# Changing a minibinder against a CheY-like protein

An exposed leucine, flanked by acidic residues, lay at the heart of the binding site on the target, a CheY-like chemotaxis protein from Algoriphagus. The binder, a helical protein of 71 residues, met this site with its second and third helices. All structures, and every gain, loss or retention of binding, were computed rather than measured.

Target sequence: MRKIQILLVEDNEGDILLTTEALEALTVQNEIKVVKTGKDAMEYMAQSGRFSEVQLPDLVLLDINLPIKNGIEVLSMIKSQEKTKNIPVIMLTTSSSKSDREAAEKLNANLFISKPSDMYAYEEIVGVIDQFILNQEEVRS

Starting binder: NSLLVSLARELIRALRRKKSTTARMLAGFVAKKLRRVEGSRGATRREAERQLAELMRKAIPVMREEARRAQ

A model of the two together, with the target as the first chain:
């Protein structure tokens, strides 16, 4: 099984650190790339500009509250582009807005997860992500 | 060397004093890596020490940024 490429879209340094530390517990081998704005996420997924040579991710972890272009706009772009529309997107966000959840669901986000408030909840969420990745591999085989 | 362990304990205490949810979760992760160091020997311990030091290095700027925002 090859290393799973994960793109983390998050602008908060604390949340980047917490998320990347928690993801060390994934059982699937992985590499994590981080972008900190919605514009950079869109360019990454379009493989444009300074991202022209990137490998597209197997999974996107996407915060809604991003500067410049928010996460709902990034999700819309990913799902509208033929080369990326089938890449799973998990929303991982502090937003508790019903309208944000509904927008993400309407745009076919694969999961919507509220960022946890303690380390043990983070470990549970990593277990959910791990099972999600493993189930994707099972369907492909 | 016990210096890394002492610094880790000080960082955990500092993080736990903050009212920030982020700081408390970071303290949890630092404490977890410290437990791995304390429960390990030889090459396993040296790798655990490297990982602890790396997390501490990343956590300090985050803690300082939060302190600046509080002012």
């Amino acid at each position: 099984m090859r290393k799973i490429q994960i793109l983390l879209v998050e602008d908060n340094e604390g949340d980047i650190l917490l998320t990347t530390e928690a993801l060390e517990a994934l059982t699937v081998q992985n590499e994590i790339k981080v972008v900190k704005t919605g514009k950079d996420a869109m360019e990454y997924m379009a493989q444009s500009g300074r991202f022209s040579e990137v490998q597209l991710p197997d999974l996107v972890l996407l915060d809604i509250n991003l500067p410049i272009k928010n996460g709902i706009e990034v999700l819309s772009m990913i799902k509208s582009q033929e080369k990326t529309k089938n890449i799973p997107v998990i929303m991982l966000t502090t937003s508790s807005s019903k309208s944000d959840r509904e927008a993400a669901e309407k745009l076919n986000a694969n999961l919507f997860i509220s960022k946890p408030s303690d380390m043990y909840a983070y470990e549970e969420i990593v277990g959910v992500i791990d099972q999600f990745i493993l189930n994707q591999e099972e369907v492909r085989s | 060397n016990s210096l890394l362990v002492s610094l880790a304990r000080e960082l955990i205490r500092a993080l736990r004093r903050k009212k920030s949810t982020t700081a408390r979760m970071l303290a949890g992760f630092v404490a977890k890596k410290l437990r791995r160091v304390e429960g390990s020997r030889g090459a396993t311990r040296r790798e655990a020490e490297r990982q602890l030091a790396e997390l501490m290095r990343k956590a300090i700027p985050v803690m300082r940024e939060e302190a600046r925002r509080a002012q």

Each mutant was made from and compared with the working design, the best binder up to that point. Changed residues were always the binder's.

1. Engineered into the working design, valine 62 to leucine and glutamate 65 to arginine loosened predicted binding. On helix 3, Leu62 kept valine's contacts with the target's Glu13 and Gly14 and also reached Leu17, while position 65 made no lasting contact either way. The contacts did not explain the loss.

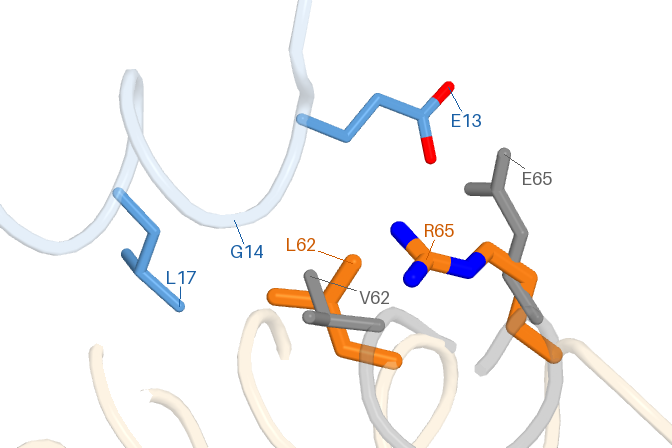
Valine 62 to leucine and glutamate 65 to arginine, with old side chains gray, new ones orange, and target Glu13, Gly14 and Leu17 blue. Each close-up shows one of several predicted models, with close polar atoms joined by dashes; the text goes by what most predictions agree on, which may be fewer bonds.

2. Per the model, binding after methionine 25 to arginine and lysine 58 to isoleucine moved sharply downward. Met25, on helix 2, had nestled among the target's Leu18, Ser117, Asp118 and Tyr122, and Lys58, on helix 3, had leaned on its Leu17. The mutant could not be placed reliably, perhaps because a charge suited the partly greasy pocket poorly.

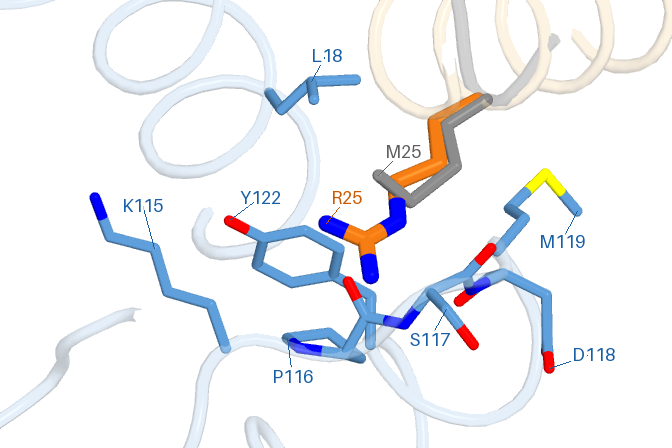
Methionine 25 to arginine, laid onto the earlier design's pose, near target Leu18, Asp118 and Tyr122.

3. The predicted effect of threonine 21 to histidine, methionine 25 to tryptophan and alanine 59 to valine was strongly detrimental. Thr21 and Ala59 had only grazed the target's Ser117 and Leu17, respectively. No dependable complex emerged, and tryptophan's bulk at the more enclosed position 25 was one plausible cause.

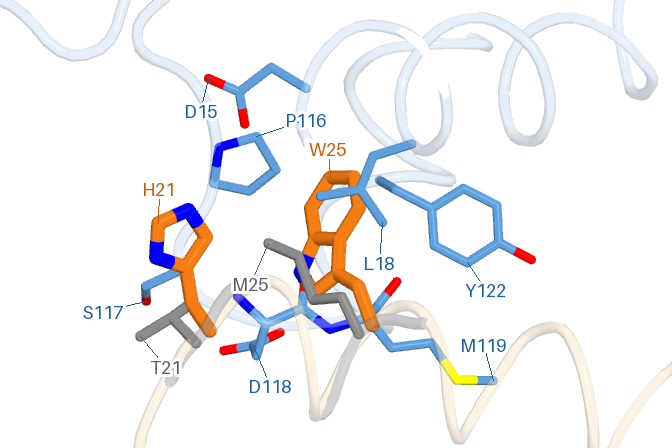
Methionine 25 to tryptophan and threonine 21 to histidine, near target Asp15, Leu18, Ser117 and Tyr122.

4. Once threonine 22 to tryptophan, methionine 25 to valine and leucine 55 to asparagine were introduced, the modelled interaction weakened greatly. Thr22 had rested on the target's Leu18, and Leu55 on its Leu17 and Glu21. The new arrangement was uncertain, but short valine and polar asparagine may both have sacrificed hydrophobic packing.

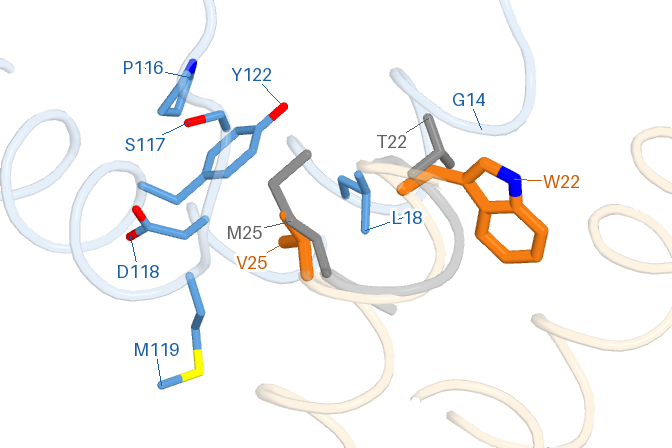
Methionine 25 to valine and threonine 22 to tryptophan, near target Gly14, Leu18 and Tyr122.

5. Built into the working design, leucine 26 to proline, lysine 32 to glutamate and valine 62 to alanine greatly loosened predicted binding. Leu26 had covered the target's Leu17 and Leu18, while Lys32 had touched its Met119 and paired with its Glu123. No convincing fit remained. Proline may have distorted helix 2, and glutamate may have repelled Glu123.

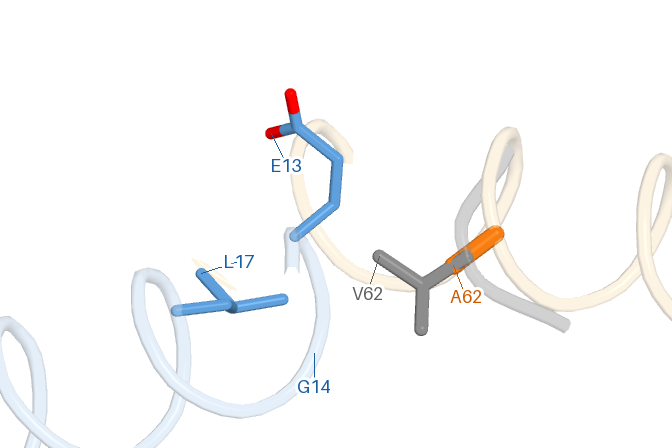
Valine 62 to alanine, laid onto the earlier design's pose, near target Glu13, Gly14 and Leu17.

6. Computed binding after phenylalanine 29 to methionine, alanine 59 to valine and valine 62 to leucine fell steeply. From helix 2, Phe29 had spanned the target's Leu18, Glu21, Ala22 and Met119. The mutant found no clear seat, possibly because a flexible chain could not replace a broad, rigid ring.

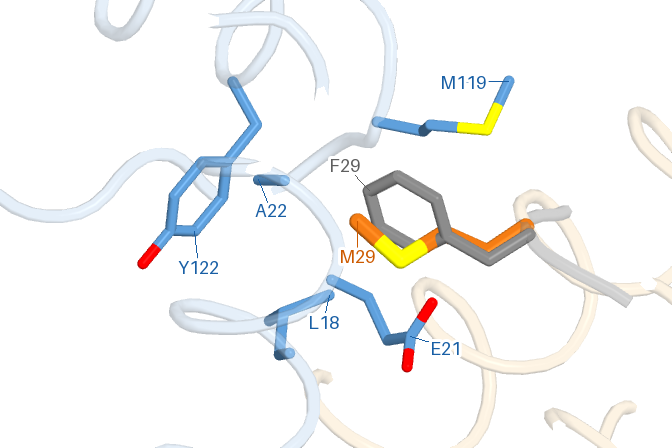
Phenylalanine 29 to methionine, near target Leu18, Glu21, Ala22 and Met119.

7. The effect of methionine 25 to phenylalanine, valine 62 to isoleucine and glutamate 65 to alanine on predicted binding was severely detrimental. The binder's placement became unreliable. Glu65 had no steady contact to lose, so crowding seemed likelier, whether by Phe25 near the target's Tyr122 or Ile62 near its Gly14.

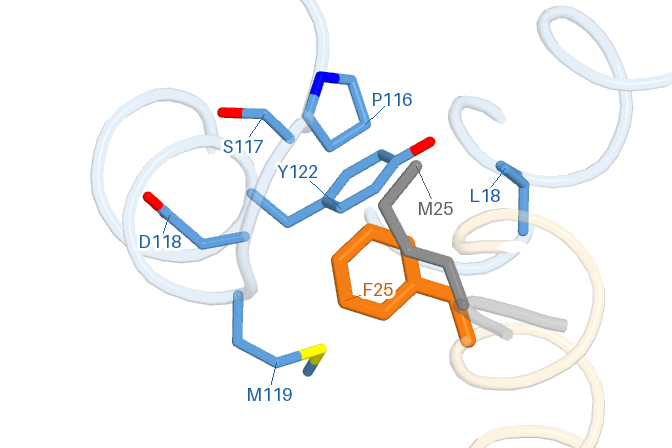
Methionine 25 to phenylalanine, near target Leu18, Ser117 and Tyr122.

8. Once lysine 18 to tyrosine, methionine 25 to leucine and lysine 33 to arginine were introduced, the modelled interaction strengthened. Leu25 kept methionine's partners, and Phe29 gained the target's Tyr122. Arg33 bridged only to the target's Glu21, where lysine had also reached Glu24, and Val62 lost the target's Glu13. The binder's loop position 18 stayed out of steady contact. Less flexible leucine may have fitted the pocket at lower cost, though its share was not isolated. All three changes were carried forward.

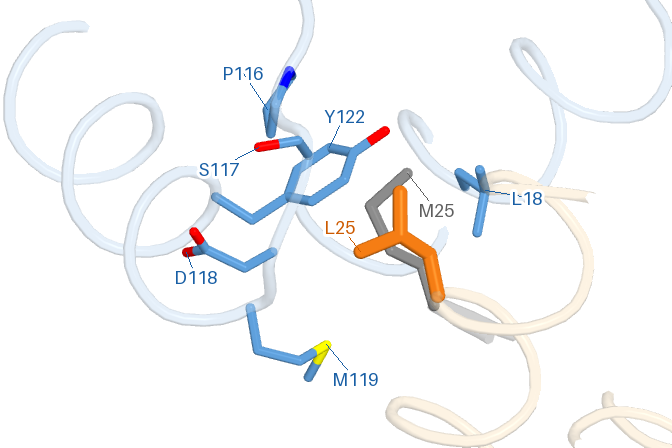
Methionine 25 to leucine, near target Leu18, Ser117, Asp118 and Tyr122.

9. Engineered into the new working design, leucine 25 to alanine, arginine 33 to lysine and alanine 59 to methionine greatly loosened predicted binding. Ala25 lost the target's Ser117 and Tyr122. Lys33 regained the target's Glu24 and Met59 settled against its Leu17, but these and other gains apparently could not offset an underfilled pocket.

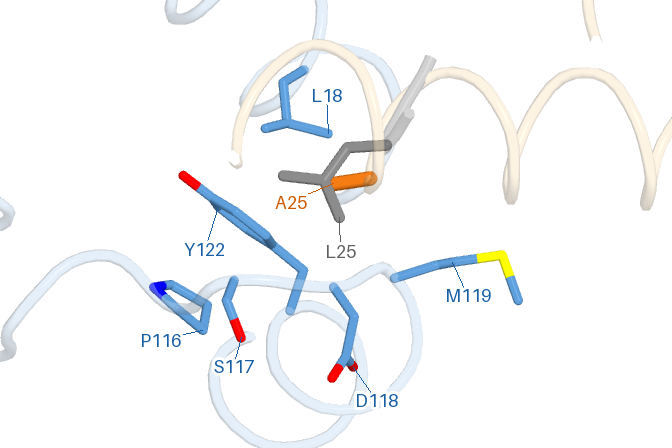
Leucine 25 to alanine, near target Leu18, Ser117, Asp118 and Tyr122.

10. Per the model, binding after leucine 11 to phenylalanine and arginine 17 to alanine moved upward. Neither helix 1 position engaged the target before or after. Elsewhere, Val62 recovered the target's Glu13 and Thr22 left its Leu18. The contacts offered no clear explanation, though an effect on the binder's fold was possible. Both changes were kept.

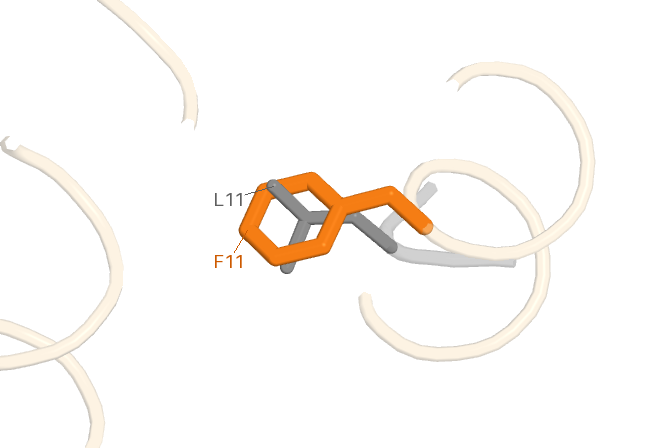
Leucine 11 to phenylalanine, with no target residue near enough to draw.

11. The predicted effect of arginine 33 to histidine and arginine 69 to phenylalanine was detrimental. Histidine, shorter and mostly uncharged, replaced the salt bridge to the target's Glu21 with a hydrogen bond, and position 69 lost a glancing contact with its Asn12. Removing two positive charges probably suited this acidic surface poorly.

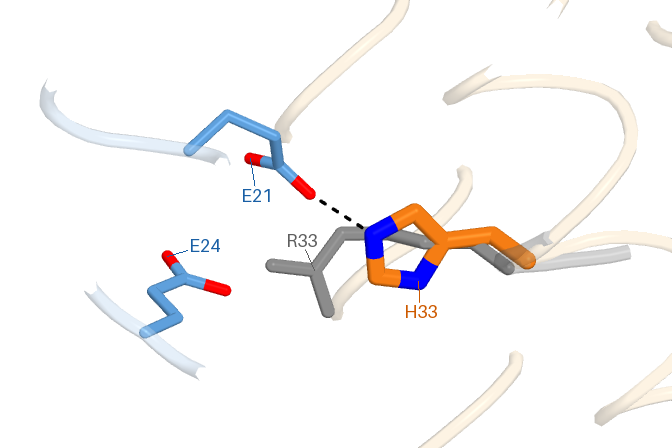
Arginine 33 to histidine, near target Glu21 and Glu24.

12. Once arginine 24 to threonine, phenylalanine 29 to tyrosine and valine 62 to methionine were introduced, the computed interaction weakened drastically. Arg24, on helix 2, had hydrogen-bonded to the backbone of the target's Ser117. No trustworthy complex resulted. Threonine may have fallen short of that backbone, and tyrosine's hydroxyl may have been costly to bury.

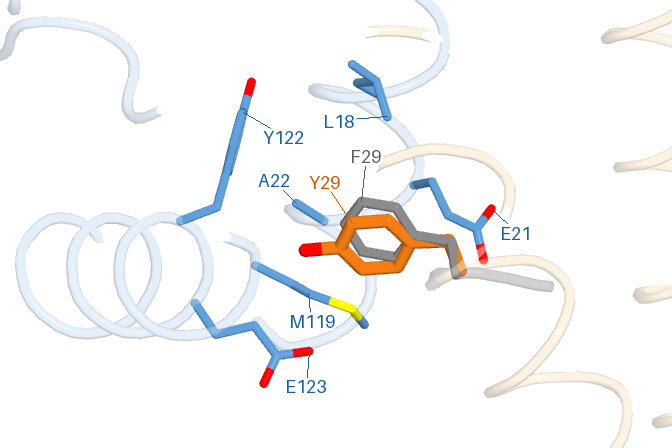
Phenylalanine 29 to tyrosine, near target Leu18, Ala22, Met119 and Tyr122.

13. Placed in the working design, phenylalanine 29 to leucine, arginine 33 to lysine and lysine 58 to arginine loosened predicted binding severely. Leu29 kept only Glu21 on the target, losing Leu18, Ala22, Met119 and Tyr122, and the binder's Leu26 also slipped off Leu18. Lys33 retained the salt bridge to Glu21, while Arg58 added its own and a hydrogen bond to the target's Thr20. Polar gains seemed unable to repay the lost hydrophobic packing.

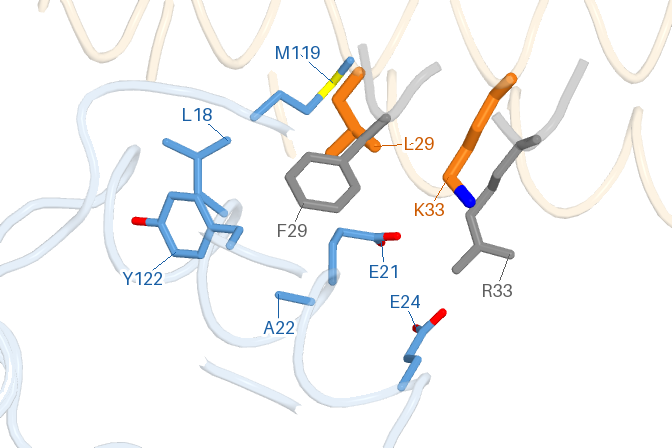
Phenylalanine 29 to leucine and arginine 33 to lysine, near target Leu18, Glu21, Glu24 and Tyr122.

14. Modelled binding after arginine 33 to isoleucine, arginine 36 to lysine and alanine 59 to glutamate dropped sharply. The two helix 2 arginines had paired with the target's Glu21 and Glu24, respectively. The mutant had no well-defined position, plausibly because it lost a positive charge and brought a negative one close to the target's Leu17.

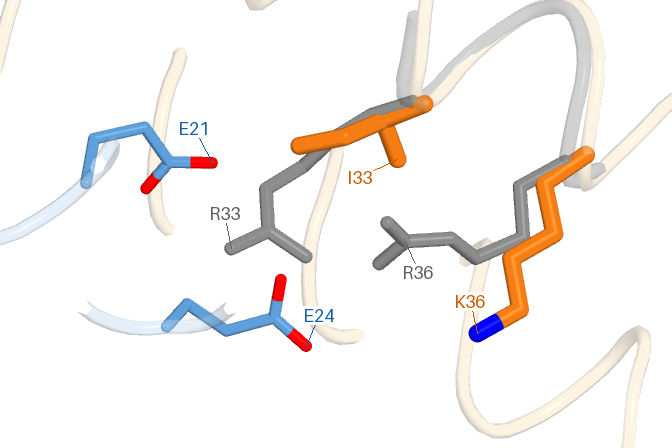
Arginine 33 to isoleucine and arginine 36 to lysine, laid onto the earlier design's pose, near target Glu21 and Glu24.

15. The computed effect of lysine 32 to tyrosine, arginine 33 to methionine and valine 62 to alanine was highly detrimental. Lys32 had by then only brushed the target's Ala25 and Met119. New contacts could not be read with confidence, but methionine could form no salt bridge to the target's Glu21, and alanine offered its Gly14 less surface.

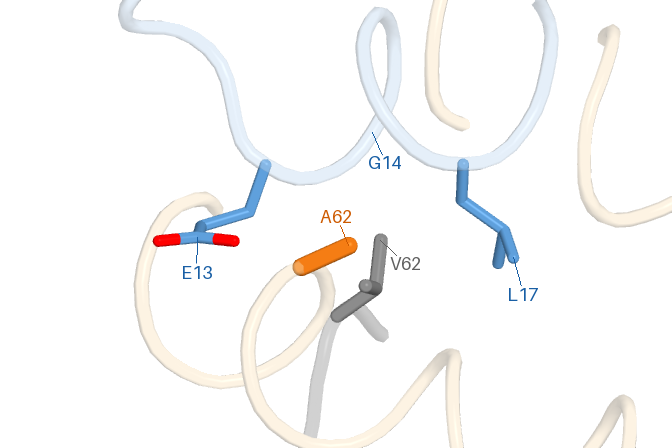
Valine 62 to alanine, near target Glu13, Gly14 and Leu17.

16. Once leucine 25 to methionine and valine 62 to alanine were introduced, the predicted interaction weakened. Position 25 lost the target's Met119, position 62 its Gly14, and Phe29 its Tyr122, although Lys32 picked up its Met119 and Glu123. Together with mutant 8, this suggested that Leu25 helped seat the neighbouring ring.

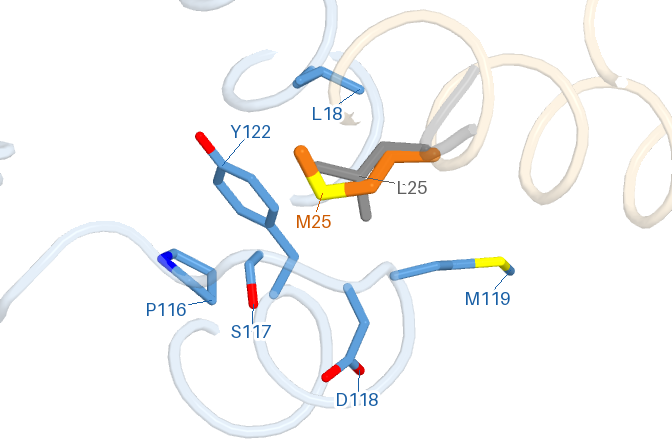
Leucine 25 to methionine, near target Leu18, Met119 and Tyr122.

17. Engineered into the working design, leucine 52 to alanine, lysine 58 to arginine and proline 61 to alanine tightened predicted binding. Arg58 lay against the target's Leu17 as lysine had, and positions 52 and 61 remained without steady partners, so the contacts left the gain unexplained. Replacing proline may have stabilized helix 3. All three changes were retained.

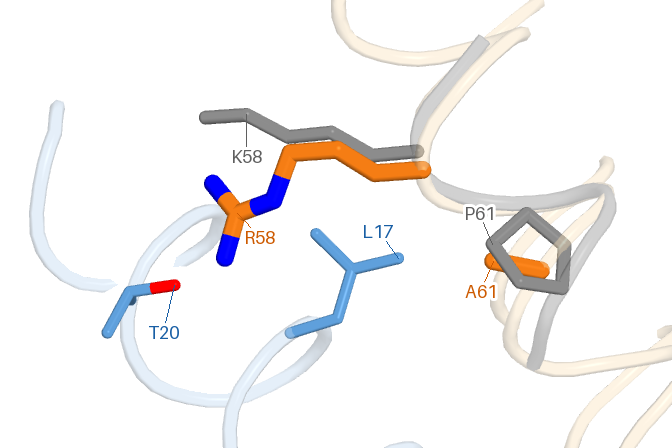
Lysine 58 to arginine and proline 61 to alanine, with target Leu17 and Thr20.

18. Per the model, binding after lysine 19 to proline, arginine 41 to threonine and arginine 64 to glutamate moved neither appreciably up nor down. Positions 19 and 41 sat in loops and position 64 on helix 3, none holding the target before or after. These changes were not adopted.

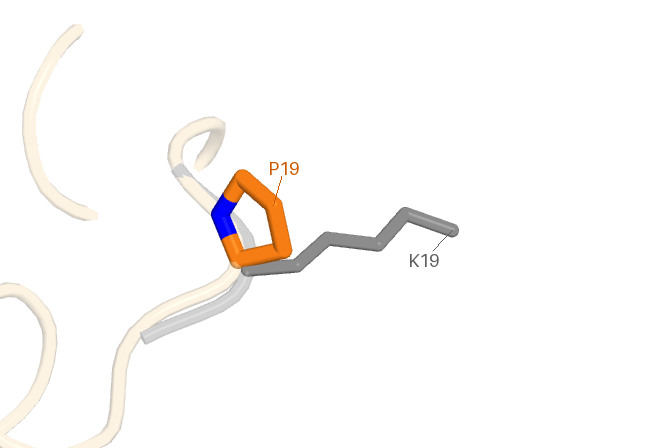
Lysine 19 to proline, with no target residue near enough to draw.

The best design was mutant 17, which also carried the changes of mutants 8 and 10 and was predicted to bind far better than the starting binder.

Final binder: NSLLVSLAREFIRALRAYKSTTARLLAGFVAKRLRRVEGSRGATRREAERQAAELMRRAIAVMREEARRAQ

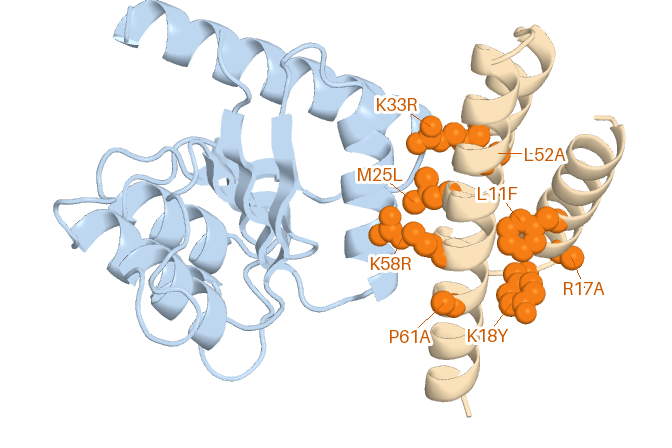
The final complex, with the target pale blue, the binder pale orange, and side chains that differ from the start as orange spheres.

Because changes always came in groups, preferences at single positions remained inferences. The predictions favored a hydrophobic centre on helix 2: Leu25 between the target's Leu18, Tyr122 and Ser117 loop, Leu26 over its Leu17 and Leu18, and Phe29 reaching from its Glu21 to its Met119. Around this centre they favored long, basic side chains, with Arg33 and Arg36 pairing with the target's Glu21 and Glu24, and Arg24 bonding to its Ser117 backbone. On helix 3, Leu55, Arg58 and a compact Val62 covered the target's Leu17. The predictions went against mutants with a charged, aromatic or small residue at 25, a substitute for Phe29 or Val62, or an uncharged residue at 33, and they hinted at keeping proline out of the two binding helices.